Engineer: The target is a lipocalin-like domain-containing protein from Chryseobacterium.

Target sequence: MKKLLFTVFTVLSFIGCSNHDDENTQTTSNPVTTQYFHPPTWIQGKWQKDGTSLYKFTNDDFYTIAGSIETSYKSILQQGASLGATSSVPETISETVYEFTIKSGSTNAEYKFKKINSTKIEWVNYPYASTVGAFYLTKQ

Starting minibinder: MSKEVKKYAKEFERLLKKGMPPEQAFAVLQFRMPSNGASKEDIDEFARDFFKQARKKQAERALKQ

Structure prediction before any mutation:
Amino acid sequence: MKKLLFTVFTVLSFIGCSNHDDENTQTTSNPVTTQYFHPPTWIQGKWQKDGTSLYKFTNDDFYTIAGSIETSYKSILQQGASLGATSSVPETISETVYEFTIKSGSTNAEYKFKKINSTKIEWVNYPYASTVGAFYLTKQ
Amino acid sequence: MSKEVKKYAKEFERLLKKGMPPEQAFAVLQFRMPSNGASKEDIDEFARDFFKQARKKQAERALKQ
């Protein structure tokens, strides 16, 4: 079960996209038109709370982490676009705030993060923040 | 499907019906699963069987716009 889970997940996330890009006509504009995320340097890295990894940012990607599974939103949005979906990720970026909304059809997923220091951020719109207080993540 | 995974699947569906994005709903539940005795394998089963399917349905709705 674990072997099949990891193999299937990896194949689904990466090999399908790469192997199907046989690009018989147009390859010149894809990198610019497909970059949805522009994470500031201070948020780049992998973030956890109490030993549970939740989010990862690179210079061009946002990942959600579910157990041992990391899911690239760049890959998801690119795959959706190749099937005709319209998606966008409007961002607000500063030295202390990174806010973005993943818009896909009629659905919106809003994320807001605030820099606390070089190894600590706040997930500002954690759904229960008003009930249980500020939700902090530390860099791994 | 384990009893723990069934419990969290029901709560996950409830959060989605309230309009919570699947990624955020999973993050909320993933935090609570270890403190209630859920194993890493339970978390991985939940991610595979419920979270991935919710994202797939979200992507399908985007294609219908």

Analyst: All structures and effects on binding discussed here are computed predictions, not measurements.

Engineer: The first round makes p.Asp44Met in the binder's third helix. What does the aspartate touch?

Analyst: It hydrogen-bonds to the target's Ser68, including its backbone. The replacement is expected to reduce affinity sharply, and the binder has no reliable placement. Methionine probably cannot supply the polar partner this target loop needs.

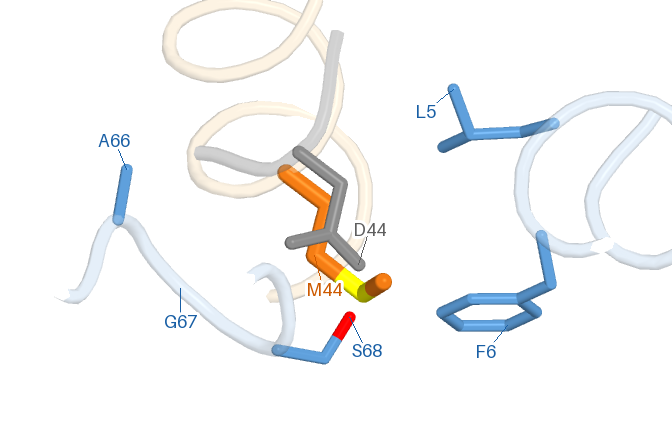
The p.Asp44Met variant is overlaid on the earlier pose near target Ala66, Gly67 and Ser68, with the old side chain gray, the new one orange and target residues blue. The close-ups each come from a single predicted structure, whose polar contacts are dashed; some don't hold up in repeat predictions, and the text doesn't count them.

Engineer: What about p.Ile43Ser, next door?

Analyst: Ile43 only grazes target Gly67. Computed binding drops steeply, and the pose becomes uncertain. So slight a contact hardly explains that; isoleucine may help support the binder's fold.

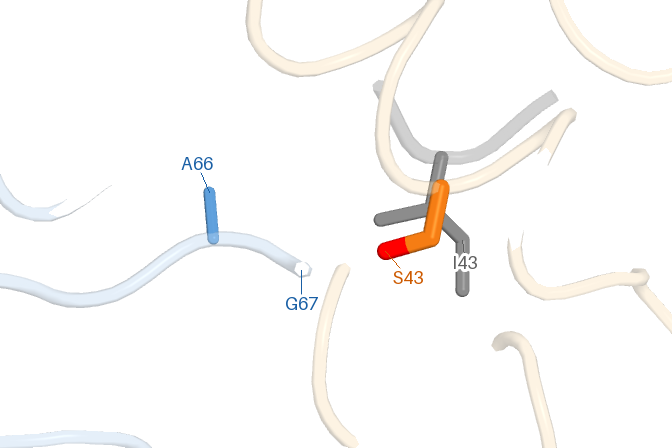
The p.Ile43Ser replacement is shown with target Ala66 and Gly67.

Engineer: And p.Gln24Lys, in the second helix?

Analyst: Gln24 hydrogen-bonds to the backbone of target Glu110 and lies against Tyr111 and Trp123. Lysine is expected to reduce affinity, and no dependable pose emerges. A neutral amide likely suits this aromatic niche better than a longer, charged chain.

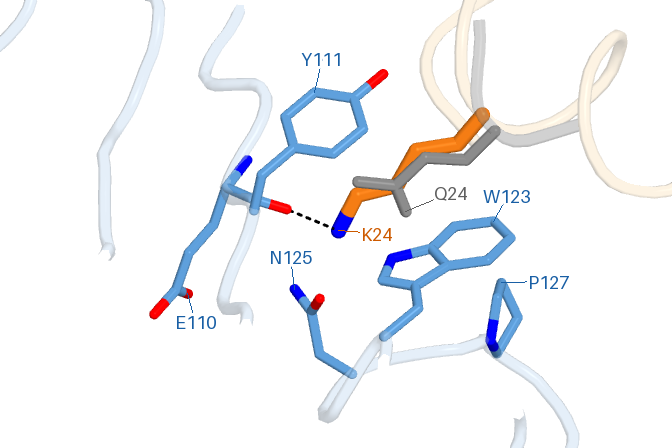
The p.Gln24Lys replacement appears beside target Glu110, Tyr111 and Trp123.

Engineer: How do p.Arg48Gln and p.Phe51Ile fare together?

Analyst: In the third helix, Arg48 has no lasting target contact, while Phe51 brushes the target's Thr64, Ala66 and Tyr73. Computed binding goes down, with the placement unresolved. Losing the ring may matter, but the replacements cannot be separated.

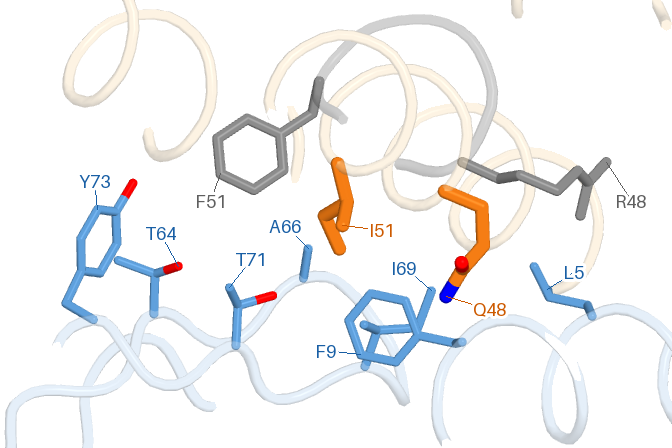
The p.Arg48Gln and p.Phe51Ile variant is laid onto the earlier pose near target Thr64, Ala66 and Tyr73.

Engineer: Suppose p.Ile43Ser and p.Asp44Met are combined?

Analyst: The original pair meets the target loop at Gly67 and Ser68. A large loss of affinity is expected, again without a trustworthy pose. Neither replacement makes up for the other.

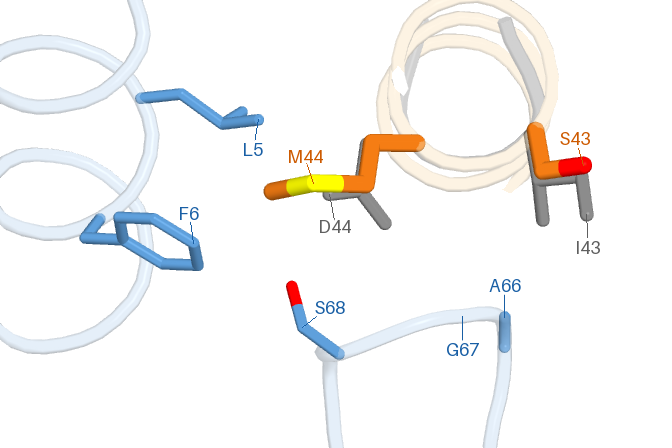
The p.Ile43Ser and p.Asp44Met variant is overlaid on the earlier pose by target Gly67 and Ser68.

Engineer: What does p.Ala59Phe do?

Analyst: Ala59, further along the third helix, makes no steady target contact. Computed binding goes up, and this design becomes the template, the base for further replacements. The ring rests against Gln79, Gly80 and Leu83 on a target helix. Glycine's lack of a side chain probably leaves room for it to cover surface that alanine cannot reach.

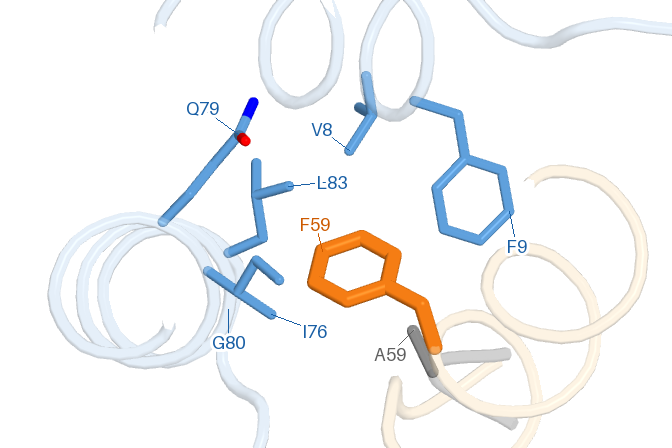
The p.Ala59Phe replacement is drawn with target Gln79, Gly80 and Leu83.

Engineer: And p.Gln24Lys on this template?

Analyst: Gln24 still meets the target's Glu110 backbone, Tyr111 and Trp123. Computed binding falls a long way, and the pose is unreliable. Phe59 apparently cannot compensate for losing that amide.

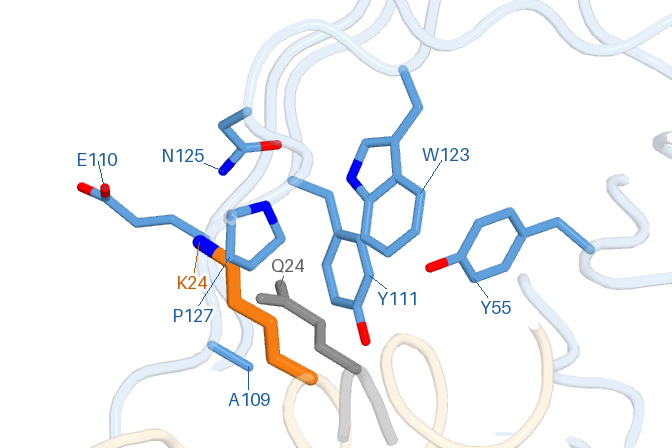
The p.Gln24Lys replacement is seen among target Glu110, Tyr111 and Trp123.

Engineer: What happens with p.Gln53Asn?

Analyst: Gln53, in the third helix, has no persistent target partner. Shortening it is expected to reduce affinity. Asparagine finds no partner either, but the pose shifts: binder Lys52 gains target Ile69, while binder Gln30 loses target Leu54. The cause may be indirect, since asparagine favors helices less than glutamine does.

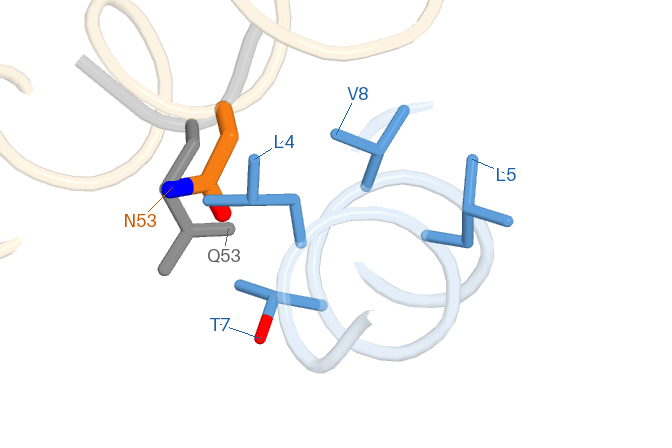
The p.Gln53Asn replacement is shown near target Leu4, Leu5, Thr7 and Val8.

Engineer: What about p.Phe51Tyr with p.Ala62Met?

Analyst: Phe51 lightly contacts target Thr64 and Ala66, and Ala62 skims Ala85, Ser104 and Gly105. The pair is expected to enhance affinity greatly, and both enter the template. Tyr51 hydrogen-bonds to Thr64 and sits against Ala66, while Met62 reaches Ser104. The pose shifts, bringing binder Lys52, Phe59 and Gln65 against target Ile69, Ile76 and Gly105, respectively. The added hydroxyl and the longer nonpolar chain may both help, though neither is isolated.

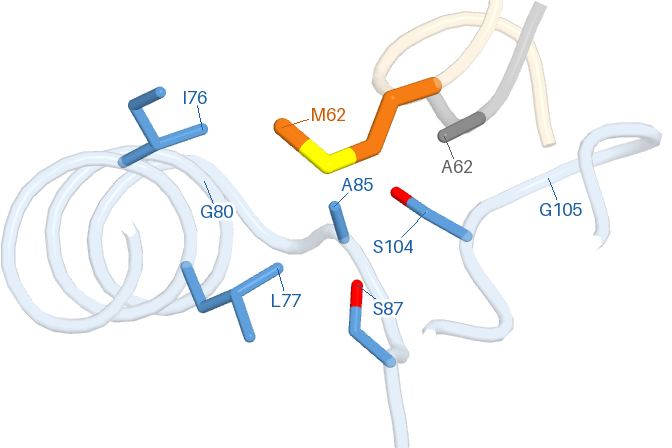
The p.Ala62Met replacement appears with target Ala85, Ser104 and Gly105.

Engineer: How does p.Gln30Asp fare?

Analyst: Gln30, in the second helix, lies against target Thr52 and Leu54 and hydrogen-bonds to the backbone of Ile65 and Gly67. Computed binding goes down sharply. Aspartate only grazes these residues, although binder Glu23 gains a hydrogen bond to target Tyr111. The site probably needs glutamine's reach and its ability to donate hydrogen bonds.

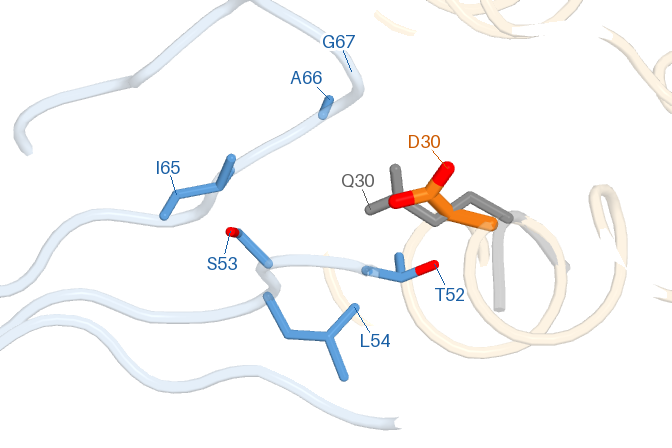
The p.Gln30Asp replacement is drawn with target Thr52, Leu54, Ile65 and Gly67.

Engineer: And p.Gln65Leu, at the binder's tail?

Analyst: Gln65 rests against target Gly105. Leucine is expected to reduce affinity greatly. It keeps that contact, so the contacts leave the loss unexplained.

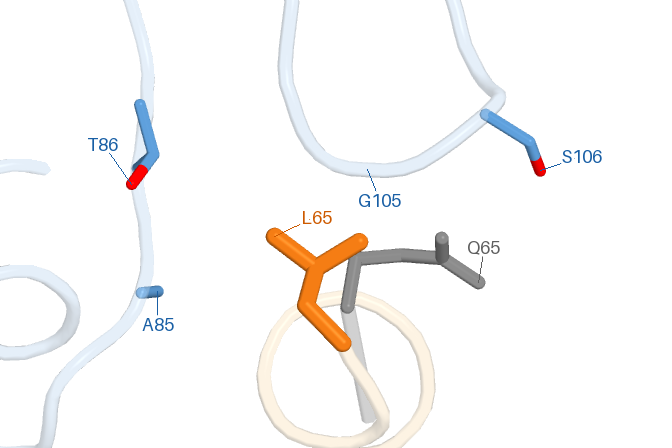
The p.Gln65Leu replacement is shown by target Ala85, Thr86 and Gly105.

Engineer: What comes of p.Phe26Leu with p.Glu60Ala?

Analyst: Phe26, in the second helix, leans on target Ala66; Glu60, in the third, has no steady target contact. Computed binding falls steeply. Leu26 retains Ala66, and Ala60 stays unengaged. Elsewhere, binder Gln30, Tyr51 and Gln58 gain contacts, while binder Val28 loses target Tyr126 and binder Lys52 loses target Ile69. Removing the ring might alter the binder's internal packing, but either replacement could be responsible.

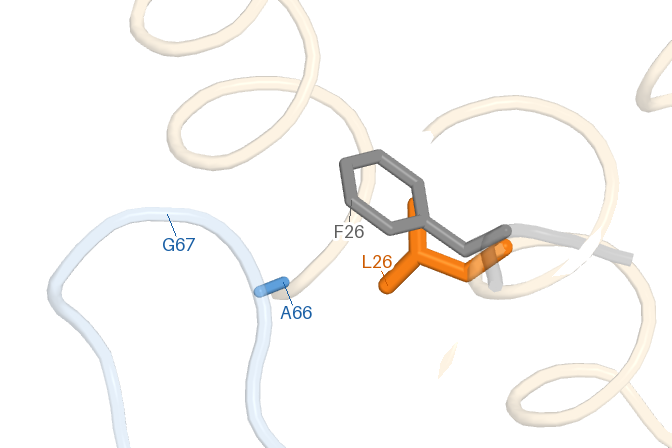
The p.Phe26Leu replacement appears beside target Ala66 and Gly67.

Engineer: And p.Gln30Glu with p.Lys56Leu?

Analyst: Gln30 contacts target Thr52 and Leu54 and bonds to the Ile65 and Gly67 backbone; Lys56, in the third helix, has no stable partner. Expected affinity is much lower. Glu30 keeps only Thr52 and Leu56 stays unengaged, though binder Arg55 gains a hydrogen bond to target Thr71. Glutamate matches glutamine's length but lacks its donor, a plausible cause, although Leu56 may contribute.

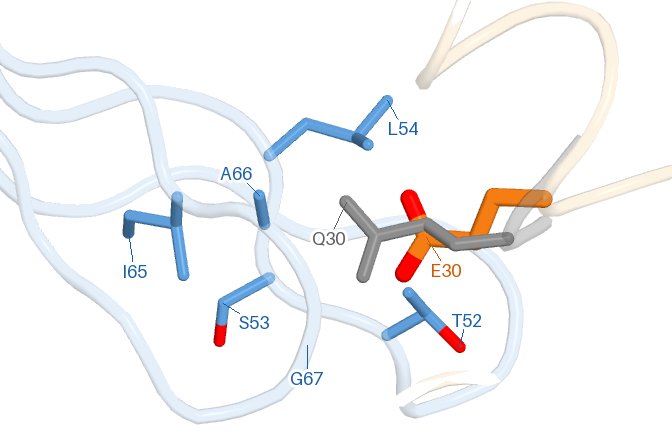
The p.Gln30Glu replacement is seen with target Thr52, Leu54, Ile65 and Gly67.

Engineer: What does p.Glu60Phe do?

Analyst: Glu60 has no regular contact with the target. Computed binding is essentially unchanged, and the template stays as it is. Phenylalanine also finds no lasting partner, which probably explains why its bulk adds nothing.

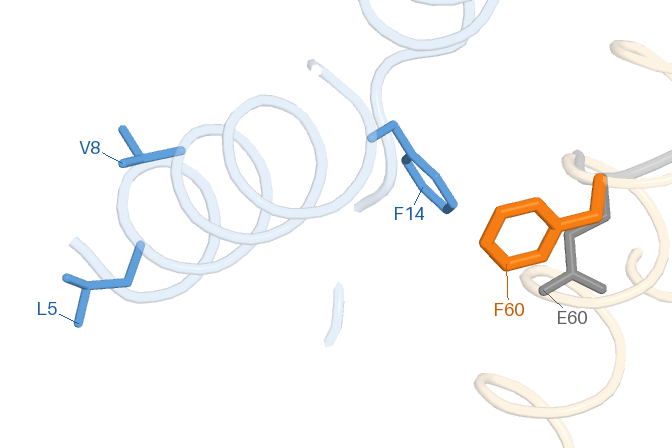
The p.Glu60Phe replacement is drawn near target Leu5, Val8 and Phe14.

Engineer: How about p.Glu23Arg with p.Glu60His?

Analyst: Glu23, in the second helix, lies against target Thr64 and Tyr73 and hydrogen-bonds to the tyrosine; Glu60 is unengaged. Computed binding plunges, and no credible pose emerges. Since position 60 tolerates phenylalanine, arginine's bulk or charge is the likelier cause, though it is not isolated.

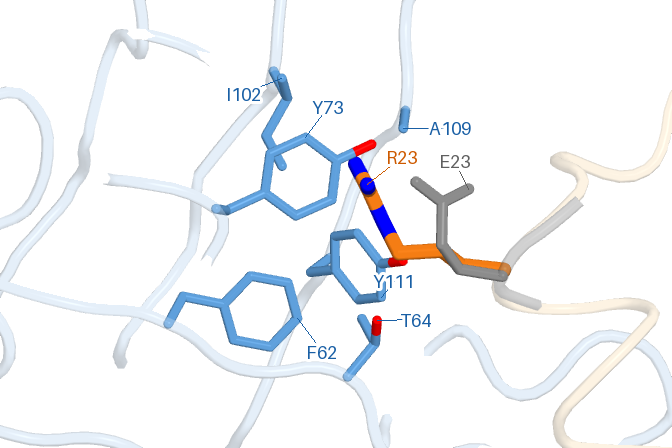
The variant carrying p.Glu23Arg is laid onto the earlier pose near target Thr64, Tyr73 and Tyr111.

Engineer: And p.Glu23Gly?

Analyst: That removes the side chain touching target Thr64 and bonding to Tyr73. It is expected to enhance affinity, and it joins the template. Gly23 just brushes the target's Tyr55, Thr64 and Tyr111, while binder Phe31 trades target Asp50 for Thr52. Crowding or burying a charge here may cost more than the hydrogen bond returns, which would also fit the arginine result.

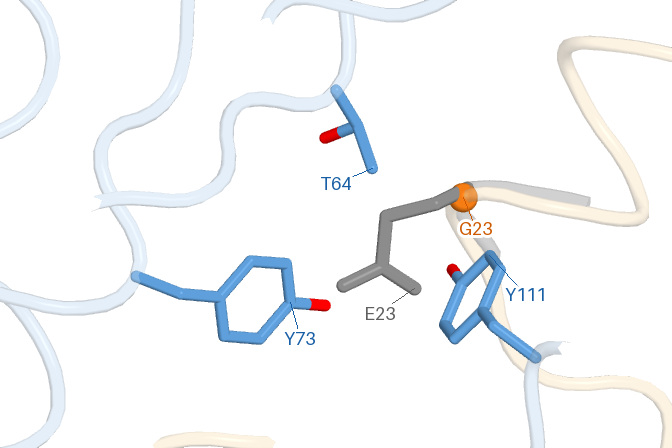
The p.Glu23Gly replacement is shown with target Thr64, Tyr73 and Tyr111.

Engineer: What about p.Gln24Lys with p.Gln53Pro?

Analyst: Gln24 engages the target's Glu110 backbone, Tyr111 and Trp123, whereas Gln53 has no steady partner. Computed binding goes far down, leaving the placement uncertain. Lys24 is already unfavorable alone, and proline may also disrupt the third helix.

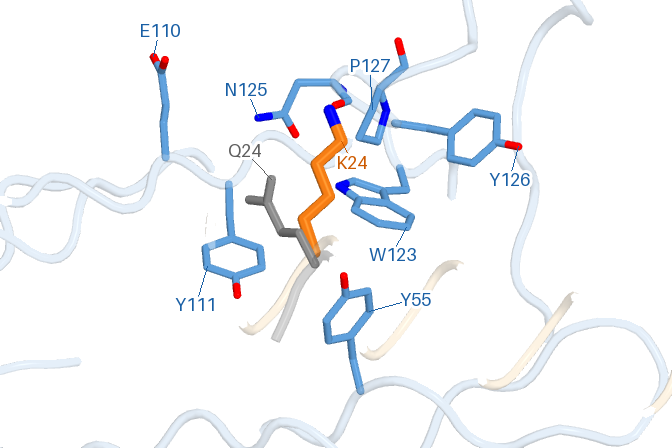
The variant carrying p.Gln24Lys is overlaid on the earlier pose by target Glu110, Tyr111 and Trp123.

Engineer: And p.Gln30Asp with p.Lys52Leu?

Analyst: Gln30 meets target Thr52, Leu54 and the Ile65 and Gly67 backbone, while Lys52, in the third helix, touches target Ile69. The pair is expected to reduce affinity. Leu52 preserves the Ile69 contact, but Asp30 holds only Thr52. The missing backbone bonds are again the likely cause; leucine's own effect is unclear.

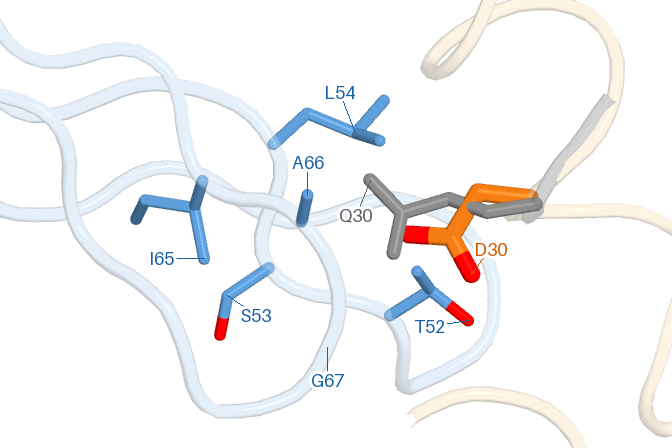
The p.Gln30Asp replacement appears among target Thr52, Leu54, Ile65 and Gly67.

Engineer: Which design comes out best overall?

Analyst: The template carrying p.Glu23Gly, p.Phe51Tyr, p.Ala59Phe and p.Ala62Met. Its computed binding is far above the starting design's, and its interface is predicted with confidence.

Its sequence is: MSKEVKKYAKEFERLLKKGMPPGQAFAVLQFRMPSNGASKEDIDEFARDFYKQARKKQFERMLKQ

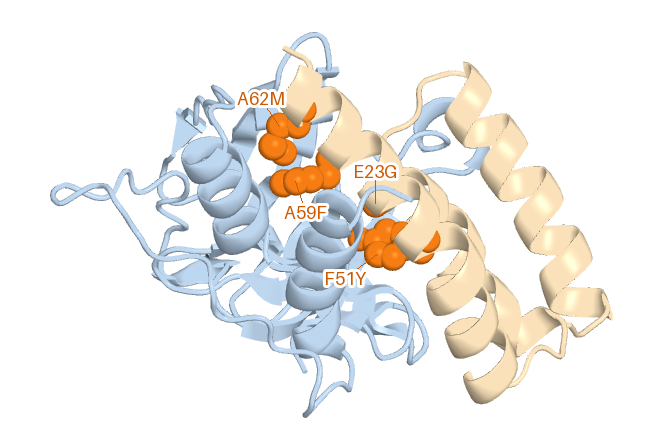
The whole final complex is shown with the target pale blue, the binder pale orange and side chains that differ from the start as orange spheres.

Engineer: So what does this target want from a binder?

Analyst: The predictions favor polar anchors that bond to the target's backbone: binder Gln24 to Glu110, Gln30 to Ile65 and Gly67, and Asp44 to Ser68. Around them, binder Ala27, Val28 and Phe31 cover the target's Trp123, Tyr126 to Tyr128, and Phe135, though these binder positions are never varied.

They also favor an aromatic ring at binder position 59 against target Ile76, Gln79, Gly80 and Leu83, and glycine at 23. Binder Tyr51, bonding to target Thr64 and Thr71, and binder Met62, against target Ala85 and Ser104, are favored as a pair. Binder Ile43, Gln53 and Gln65 are worth keeping, as probably is Phe26; in the final model, Gln65 bonds to the backbone of target Thr86.

They disfavor lysine at binder position 24, acidic residues at 30, methionine at 44 and probably arginine at 23. Extra hydrophobic bulk brings no predicted gain where it finds no target surface, as at position 60.